# Mutational analysis of a minibinder against gamma-crystallin S

Target, gamma-crystallin S: MFKTGNRITFYEGKNFQGCRYESDRDCLDFHTDLSRCNSIRVENGIWVVYEQPNFAGNMYVLTHGEYPEYHCWMGLNDRVSSCKSIQLIGGDKCQIQLFEKGDFSGQMHESAEDCPSVMEKFHLPEIHSCKVLDGAWVFYEHPNFRGKQYFLERGEYSKPMEWGAATPLVQSFRHIAE

Starting minibinder: MSPARKGREQYIEELREYYKLAETWVEKLAEHLKNLDDPEDRELAIAYAKLILRPMQSMAELLKALQ

The predicted pose of the binder on its target:
């Protein structure tokens, strides 16, 4: 049976050289299969790749294309050890609530569209909790979708650690489409 | 241009963006520091002071990783 859905291939060397690991589904830990990752091909689907096993460490959302070295996904090193396939179920609906304080307290802001500057739109220097009501989203620490990124799916996040962040700094965000 | 140079150039472009961002936020901080008797200006000065730290840290991380 051929899988015509999601596909990603991780390569040990730059320019798709050396040992490789291919996946069509979430993988909690492929470090023993591939200890270094210097290039990636995303043949189908949208993927989140993680520096450490179990969806830990820095993460990067990758779309269809070729990434011939880790600078191409803005990575800081050649460690990639786990991955998720992003499942976009339902229509184009997206909605997220942002809270000034942890545990969904303080002033609340709501958005159904991408935000290239959280400070400009909401005068909000930090996001301490959030609720993803619809869609899948990416938080970015800097405006214009730059800096460290954090993937969020539908759910409630009572503190930054729950979306994988060490700090409450989020200055842009966008929904994942397609 | 080779794929490796394109990847490295993305780092260099990002470094420039972080510099511009920090510069913009320092300028906004400076404007609010002129009116510290106003509570709203004090709150915004605190906000921009916090924001400035992260693009500088991001620059340092990229510089360490630049090949």
């Amino acid at each position: 049976m051929f899988k015509t859905g999601n596909r990603i291939t991780f390569y040990e060397g730059k320019n798709f050289q050396g040992c490789r690991y291919e996946s069509d589904r979430d993988c909690l830990d492929f470090h023993t299969d591939l200890s270094r990752c210097n290039s990636i091909r995303v043949e189908n689907g949208i993927w989140v790749v993680y520096e450490q096993p179990n969806f830990a460490g820095n993460m990067y959302v990758l779309t269809h294309g070729e990434y011939p070295e880790y600078h191409c996904w803005m990575g800081l090193n050649d460690r990639v050890s786990s991955c998720k396939s992003i499942q976009l179920i339902g229509g184009d609906k997206c909605q997220i609530q942002l809270f000034e304080k942890g545990d969904f307290s303080g002033q609340m802001h709501e958005s159904a569209e991408d935000c290239p500057s959280v400070m400009e739109k909401f005068h909000l220097p930090e996001i301490h909790s959030c609720k993803v009501l619809d869609g899948a989203w990416v938080f970015y620490e800097h405006p214009n979708f730059r800096g460290k990124q954090y993937f969020l799916e539908r759910g409630e996040y009572s503190k930054p650690m729950e979306w994988g962040a060490a700090t409450p700094l989020v200055q842009s965000f966008r929904h994942i489409a397609e | 241009m080779s794929p490796a140079r394109k990847g490295r150039e993305q780092y260099i472009e990002e470094l420039r963006e972080y510099y511009k961002l920090a510069e913009t936020w320092v300028e906004k901080l400076a404007e609010h520091l002129k009116n510290l008797d106003d509570p709203e200006d004090r709150e915004l000065a605190i906000a921009y002071a916090k924001l400035i730290l992260r693009p500088m840290q991001s620059m340092a991380e990229l510089l360490k990783a630049l090949q």

All structures and binding effects described here were predicted by computation rather than measured.

## Step 1: P3→A, E13→D and E14→W

Of this variant and the starting design, which served as the first reference, the reference was predicted to bind far better. Binder E14 had packed against target M74 and R146, forming a salt bridge with the latter. Binder P3 had touched target P68, while E13 had no steady partner. The variant could not be placed reliably; losing the charge pair was one plausible cause.

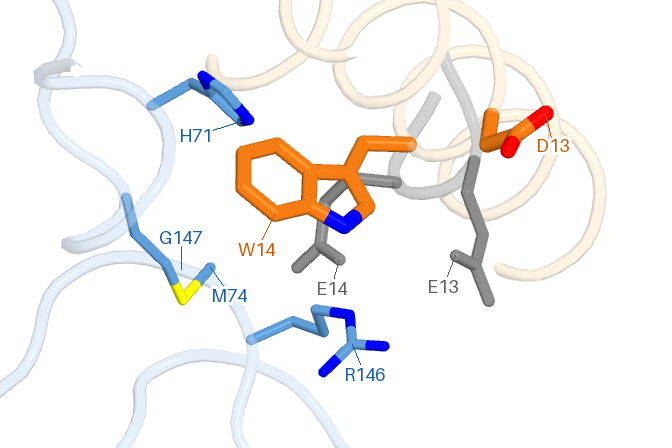
E14→W and E13→D near target H71, M74 and R146, with old side chains gray, new ones orange and target residues blue. The close-ups each come from a single predicted structure, whose polar contacts are dashed; the text counts only contacts that most of the models share.

## Step 2: A47→I

This mutation was classed as lowering predicted affinity. In the binder's second helix, A47 had rested against target P125. No dependable binding arrangement emerged with isoleucine, whose β-branched side chain may have fitted poorly there.

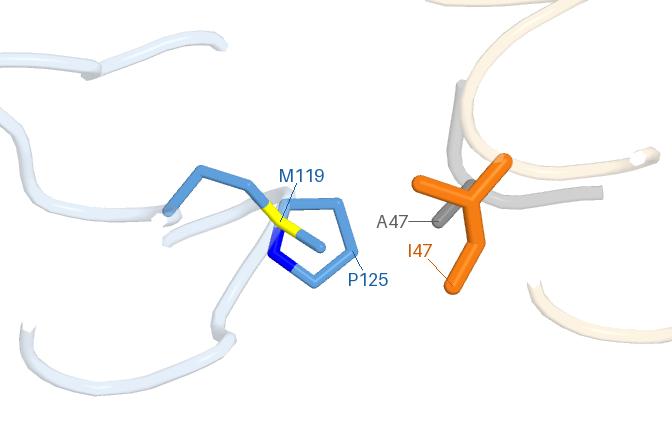
A47→I beside target M119 and P125.

## Step 3: G7→L, R8→H and S58→A

After these mutations, the binder was predicted to hold the target far more loosely than the reference did. Binder G7 and R8 had only grazed the target around E69 and H71, whereas S58 had hydrogen-bonded to target H142. Alanine lacks the necessary hydroxyl, but the variant's placement was uncertain and no single cause could be assigned.

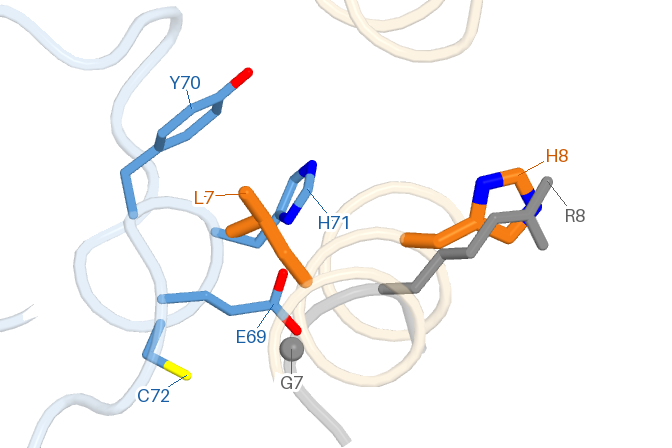
G7→L and R8→H, overlaid on the reference pose, near target E69, Y70, H71 and C72.

## Step 4: K28→M

Against the reference, predicted binding was far weaker. K28, in the binder's first helix, had formed a salt bridge with target E120. Methionine is similarly long but uncharged, so the missing charge may explain why no convincing complex emerged.

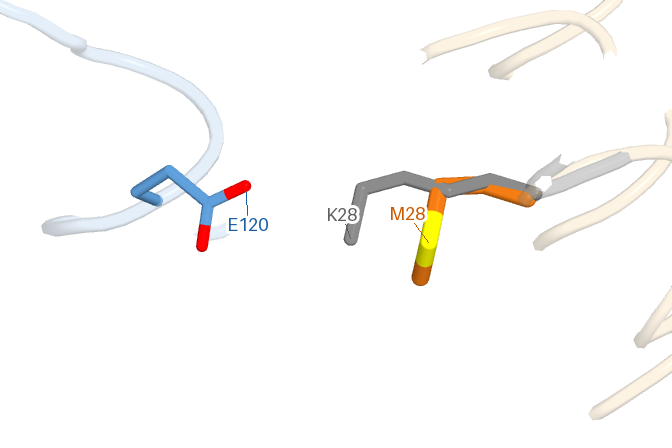
K28→M, overlaid on the reference pose, near target E120.

## Step 5: P55→I

With P55→I, computed binding came out stronger, and the variant became the reference. Both residues packed against target H142, but isoleucine can donate the backbone hydrogen bond that proline cannot, and may have steadied the second helix. Elsewhere, binder K50 gained a salt bridge with target E126, while binder E61 lost one with target K148.

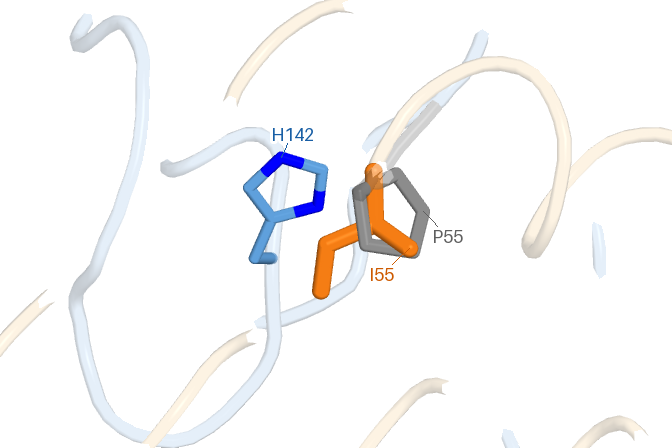
P55→I beside target H142.

## Step 6: E17→S, Y48→Q and I55→H

Between this variant and the reference, the better predicted binder was by far the reference. Binder S17 scarcely reached target R146, against which E17 had packed, and Q48 lost the tyrosine's contact with target M119. Binder H55 still lay against target H142 and added a hydrogen bond, which apparently could not offset the losses.

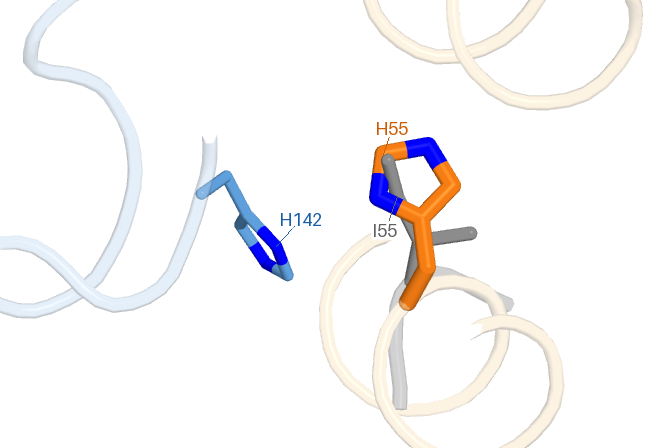
I55→H beside target H142.

## Step 7: R5→K, W25→F and D37→G

This variant was classed as enhancing predicted affinity and became the reference. Binder F25 preserved the tryptophan's packing against target P143 with a smaller ring. In the binder's loops, K5 gave up a marginal contact with target E69, and position 37 still had no steady partner. The salt bridge from binder E61 returned while that from K50 disappeared. These contacts did not explain the gain.

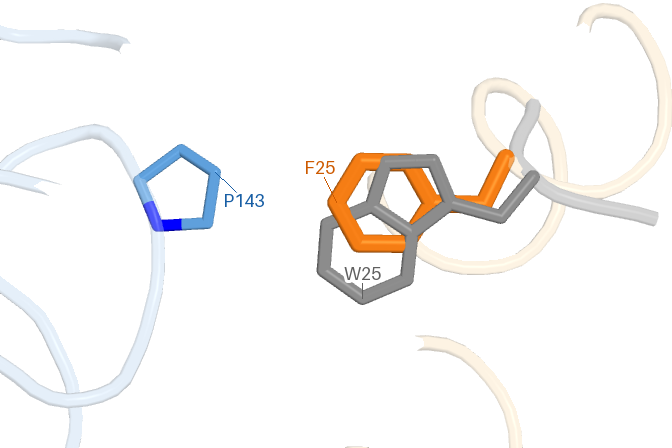
W25→F beside target P143.

## Step 8: L21→I and S58→Y

After this pair, the binder's modelled hold was far looser than the reference's. Binder I21 met target P143 as leucine had. Binder Y58 lay against target H142 and G147 but lacked the serine's hydrogen bond to H142, suggesting that a bulky ring was a poor substitute for a small hydroxyl side chain.

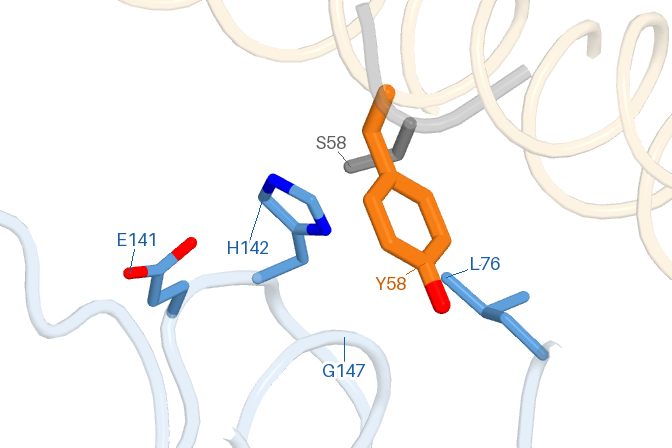
S58→Y among target L76, E141, H142 and G147.

## Step 9: E14→R, E17→Q and R54→G

Relative to the reference, predicted binding was far weaker. Binder E14 and E17 had both engaged target R146, and binder R54 had packed against target L169. The variant had no trustworthy placement. Arginine at position 14 may have repelled R146, while glycine may have loosened the second helix.

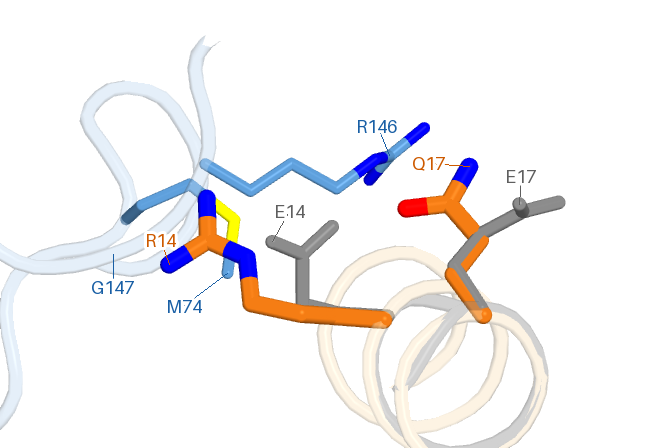
E14→R and E17→Q, overlaid on the reference pose, near target M74, R146 and G147.

## Step 10: Q10→L and T24→S

With these mutations, predicted binding came out stronger, and both were carried into the new reference. Binder Q10, in the first helix, had only brushed target H71 and C72, whereas leucine packed against both. Position 24 had no steady contact before or after, so added nonpolar packing was the likelier explanation, although neither mutation was tested alone.

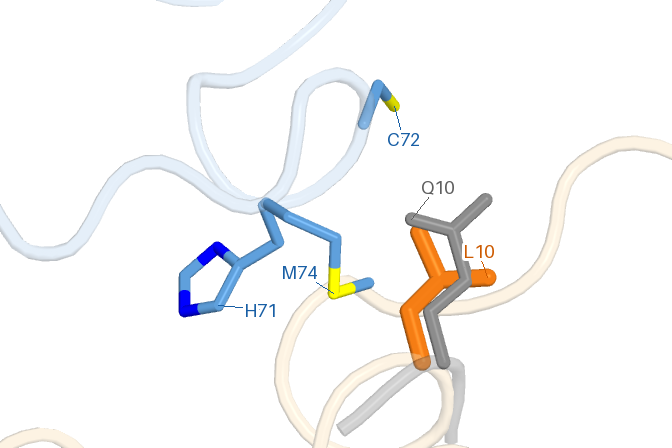
Q10→L near target H71, C72 and M74.

## Step 11: Y18→L and S58→T

Neither this variant nor the reference was clearly the better predicted binder, so the reference stood. Binder L18 lost the tyrosine's hydrogen bond to the target G147 backbone, but kept its packing against target H142 and also met R146. Binder T58 retained the hydrogen bond to H142, consistent with either small hydroxyl residue serving there.

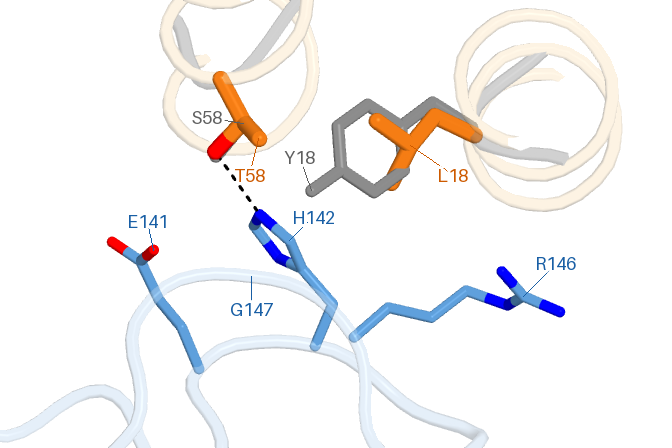
Y18→L and S58→T near target H142, R146 and G147.

## Step 12: Y11→H, L44→M and S58→T

This combination was classed as lowering computed affinity. Binder H11 still touched target H71 but lost the tyrosine's packing against M74 and its hydrogen bond to the G75 backbone. Binder M44 packed against target M119, which leucine had only skimmed, and T58 kept the serine's contacts. The losses at position 11 therefore seemed the likeliest cause.

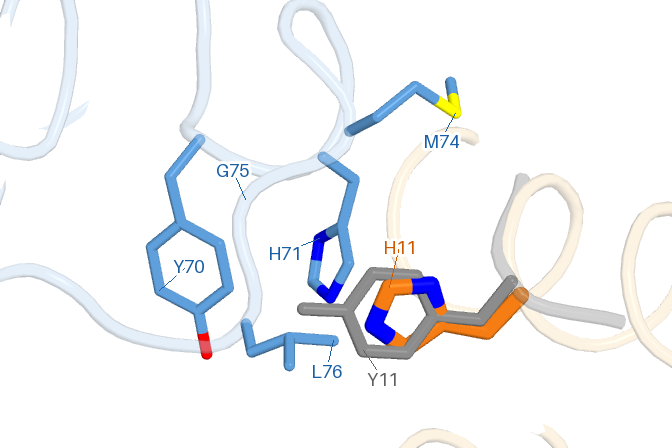
Y11→H near target H71, M74 and G75.

## Step 13: G7→Y and Y18→S

After these mutations, the binder was expected to hold on far more loosely than the reference. Binder Y7 packed against target E69 and Y70, replacing the glycine's backbone hydrogen bond to E69. The short S18 hardly reached target H142 and lost the bond to G147, while binder S58 lost its bond to H142. Either added bulk or lost packing could have been responsible.

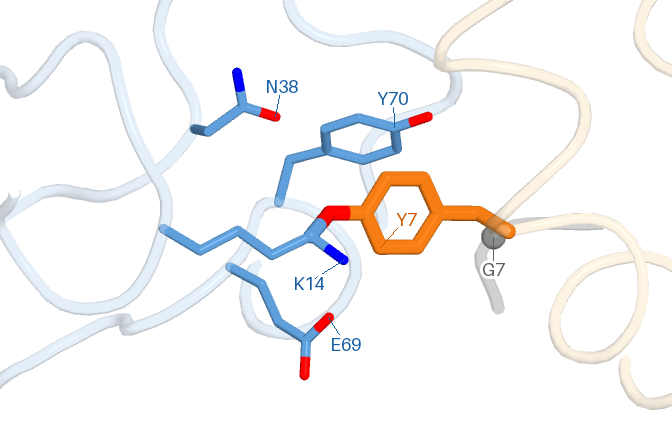
G7→Y near target E69 and Y70, with the reference binder overlaid on the new pose.

## Step 14: A47→Q

Compared with the reference, predicted binding was about equivalent, and the mutation was not retained. Glutamine rested against target P125 as alanine had. This suggested that isoleucine's earlier difficulty lay in its shape near the backbone rather than in size alone.

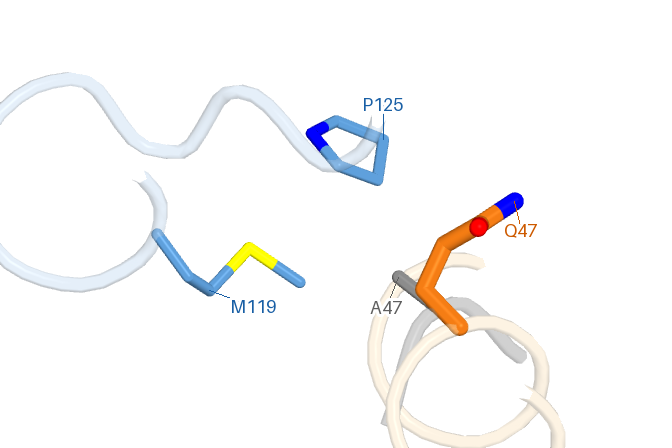
A47→Q beside target M119 and P125.

## Step 15: Y11→F and E40→D

With this pair, modelled binding came out about equal, leaving the reference unchanged. Binder F11 lost the hydrogen bond to target G75 but kept its packing against H71 and M74 and added L76. Binder D40 gave up a faint contact with target H123. The ring at position 11 thus appeared to matter more than its hydroxyl.

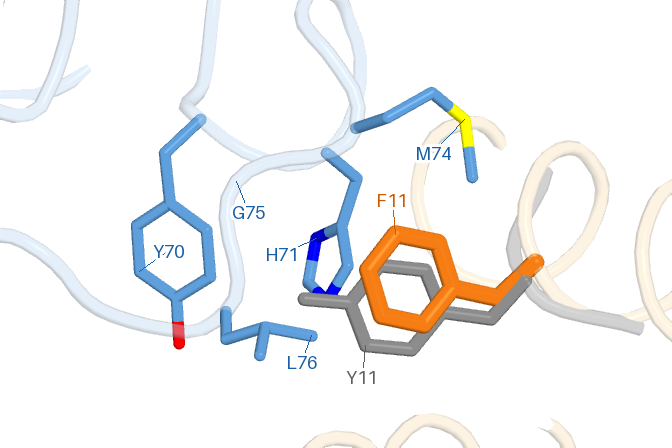
Y11→F near target H71, M74, G75 and L76.

## Step 16: E14→S and Y18→F

Of the two designs, the reference was predicted to bind far better. Binder S14 lost both the packing against target M74 and the salt bridge with R146. Binder F18 still met target H142 but no longer bonded to G147, and the binder shifted on the target. Since leucine at position 18 had been tolerated without that bond, losing E14 was the more plausible cause.

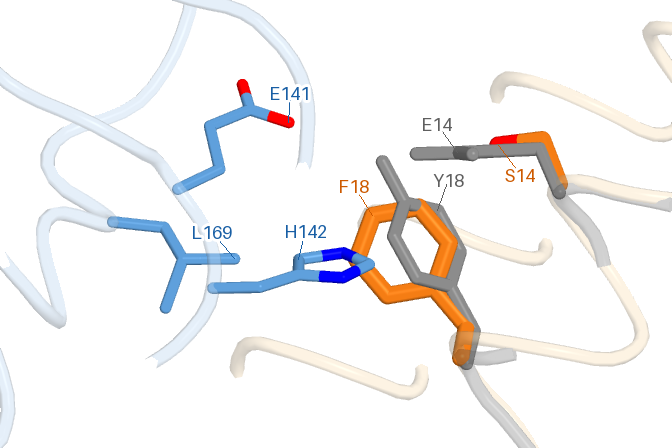
Y18→F and E14→S with target E141, H142 and L169, with the reference binder overlaid on the new pose.

## The final design and the target's preferences

The best design carried R5→K, Q10→L, T24→S, W25→F, D37→G and P55→I. Its interface was modelled with confidence, and it was predicted to bind far better than the start.

Final minibinder: MSPAKKGRELYIEELREYYKLAESFVEKLAEHLKNLGDPEDRELAIAYAKLILRIMQSMAELLKALQ

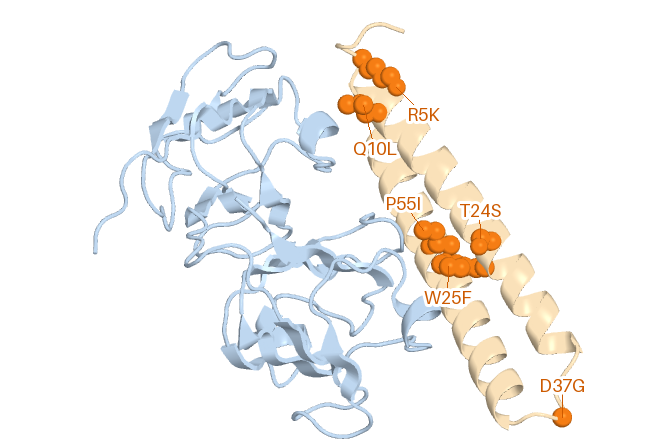
The final complex, with the target pale blue, the binder pale orange and side chains that differ from the start as orange spheres.

Along the binder's first helix, the predictions favored leucine at position 10 and tyrosine or phenylalanine at 11 against target H71, C72 and M74, together with glutamate at 14 opposite target R146. Around target H142, they favored a sizeable packing residue at binder position 18, isoleucine at 55, and serine or threonine at 58. Binder L21 and F25 covered target P143, and binder Y48 covered target M119.

The predictions disfavored isoleucine at binder position 47 and methionine in place of K28, although that lysine's salt bridge was not a steady feature of the final interface. They also argued against removing the acid at 14, or placing histidine at 11, serine at 18, or alanine or tyrosine at 58, although these cautions were inferred from combined mutations.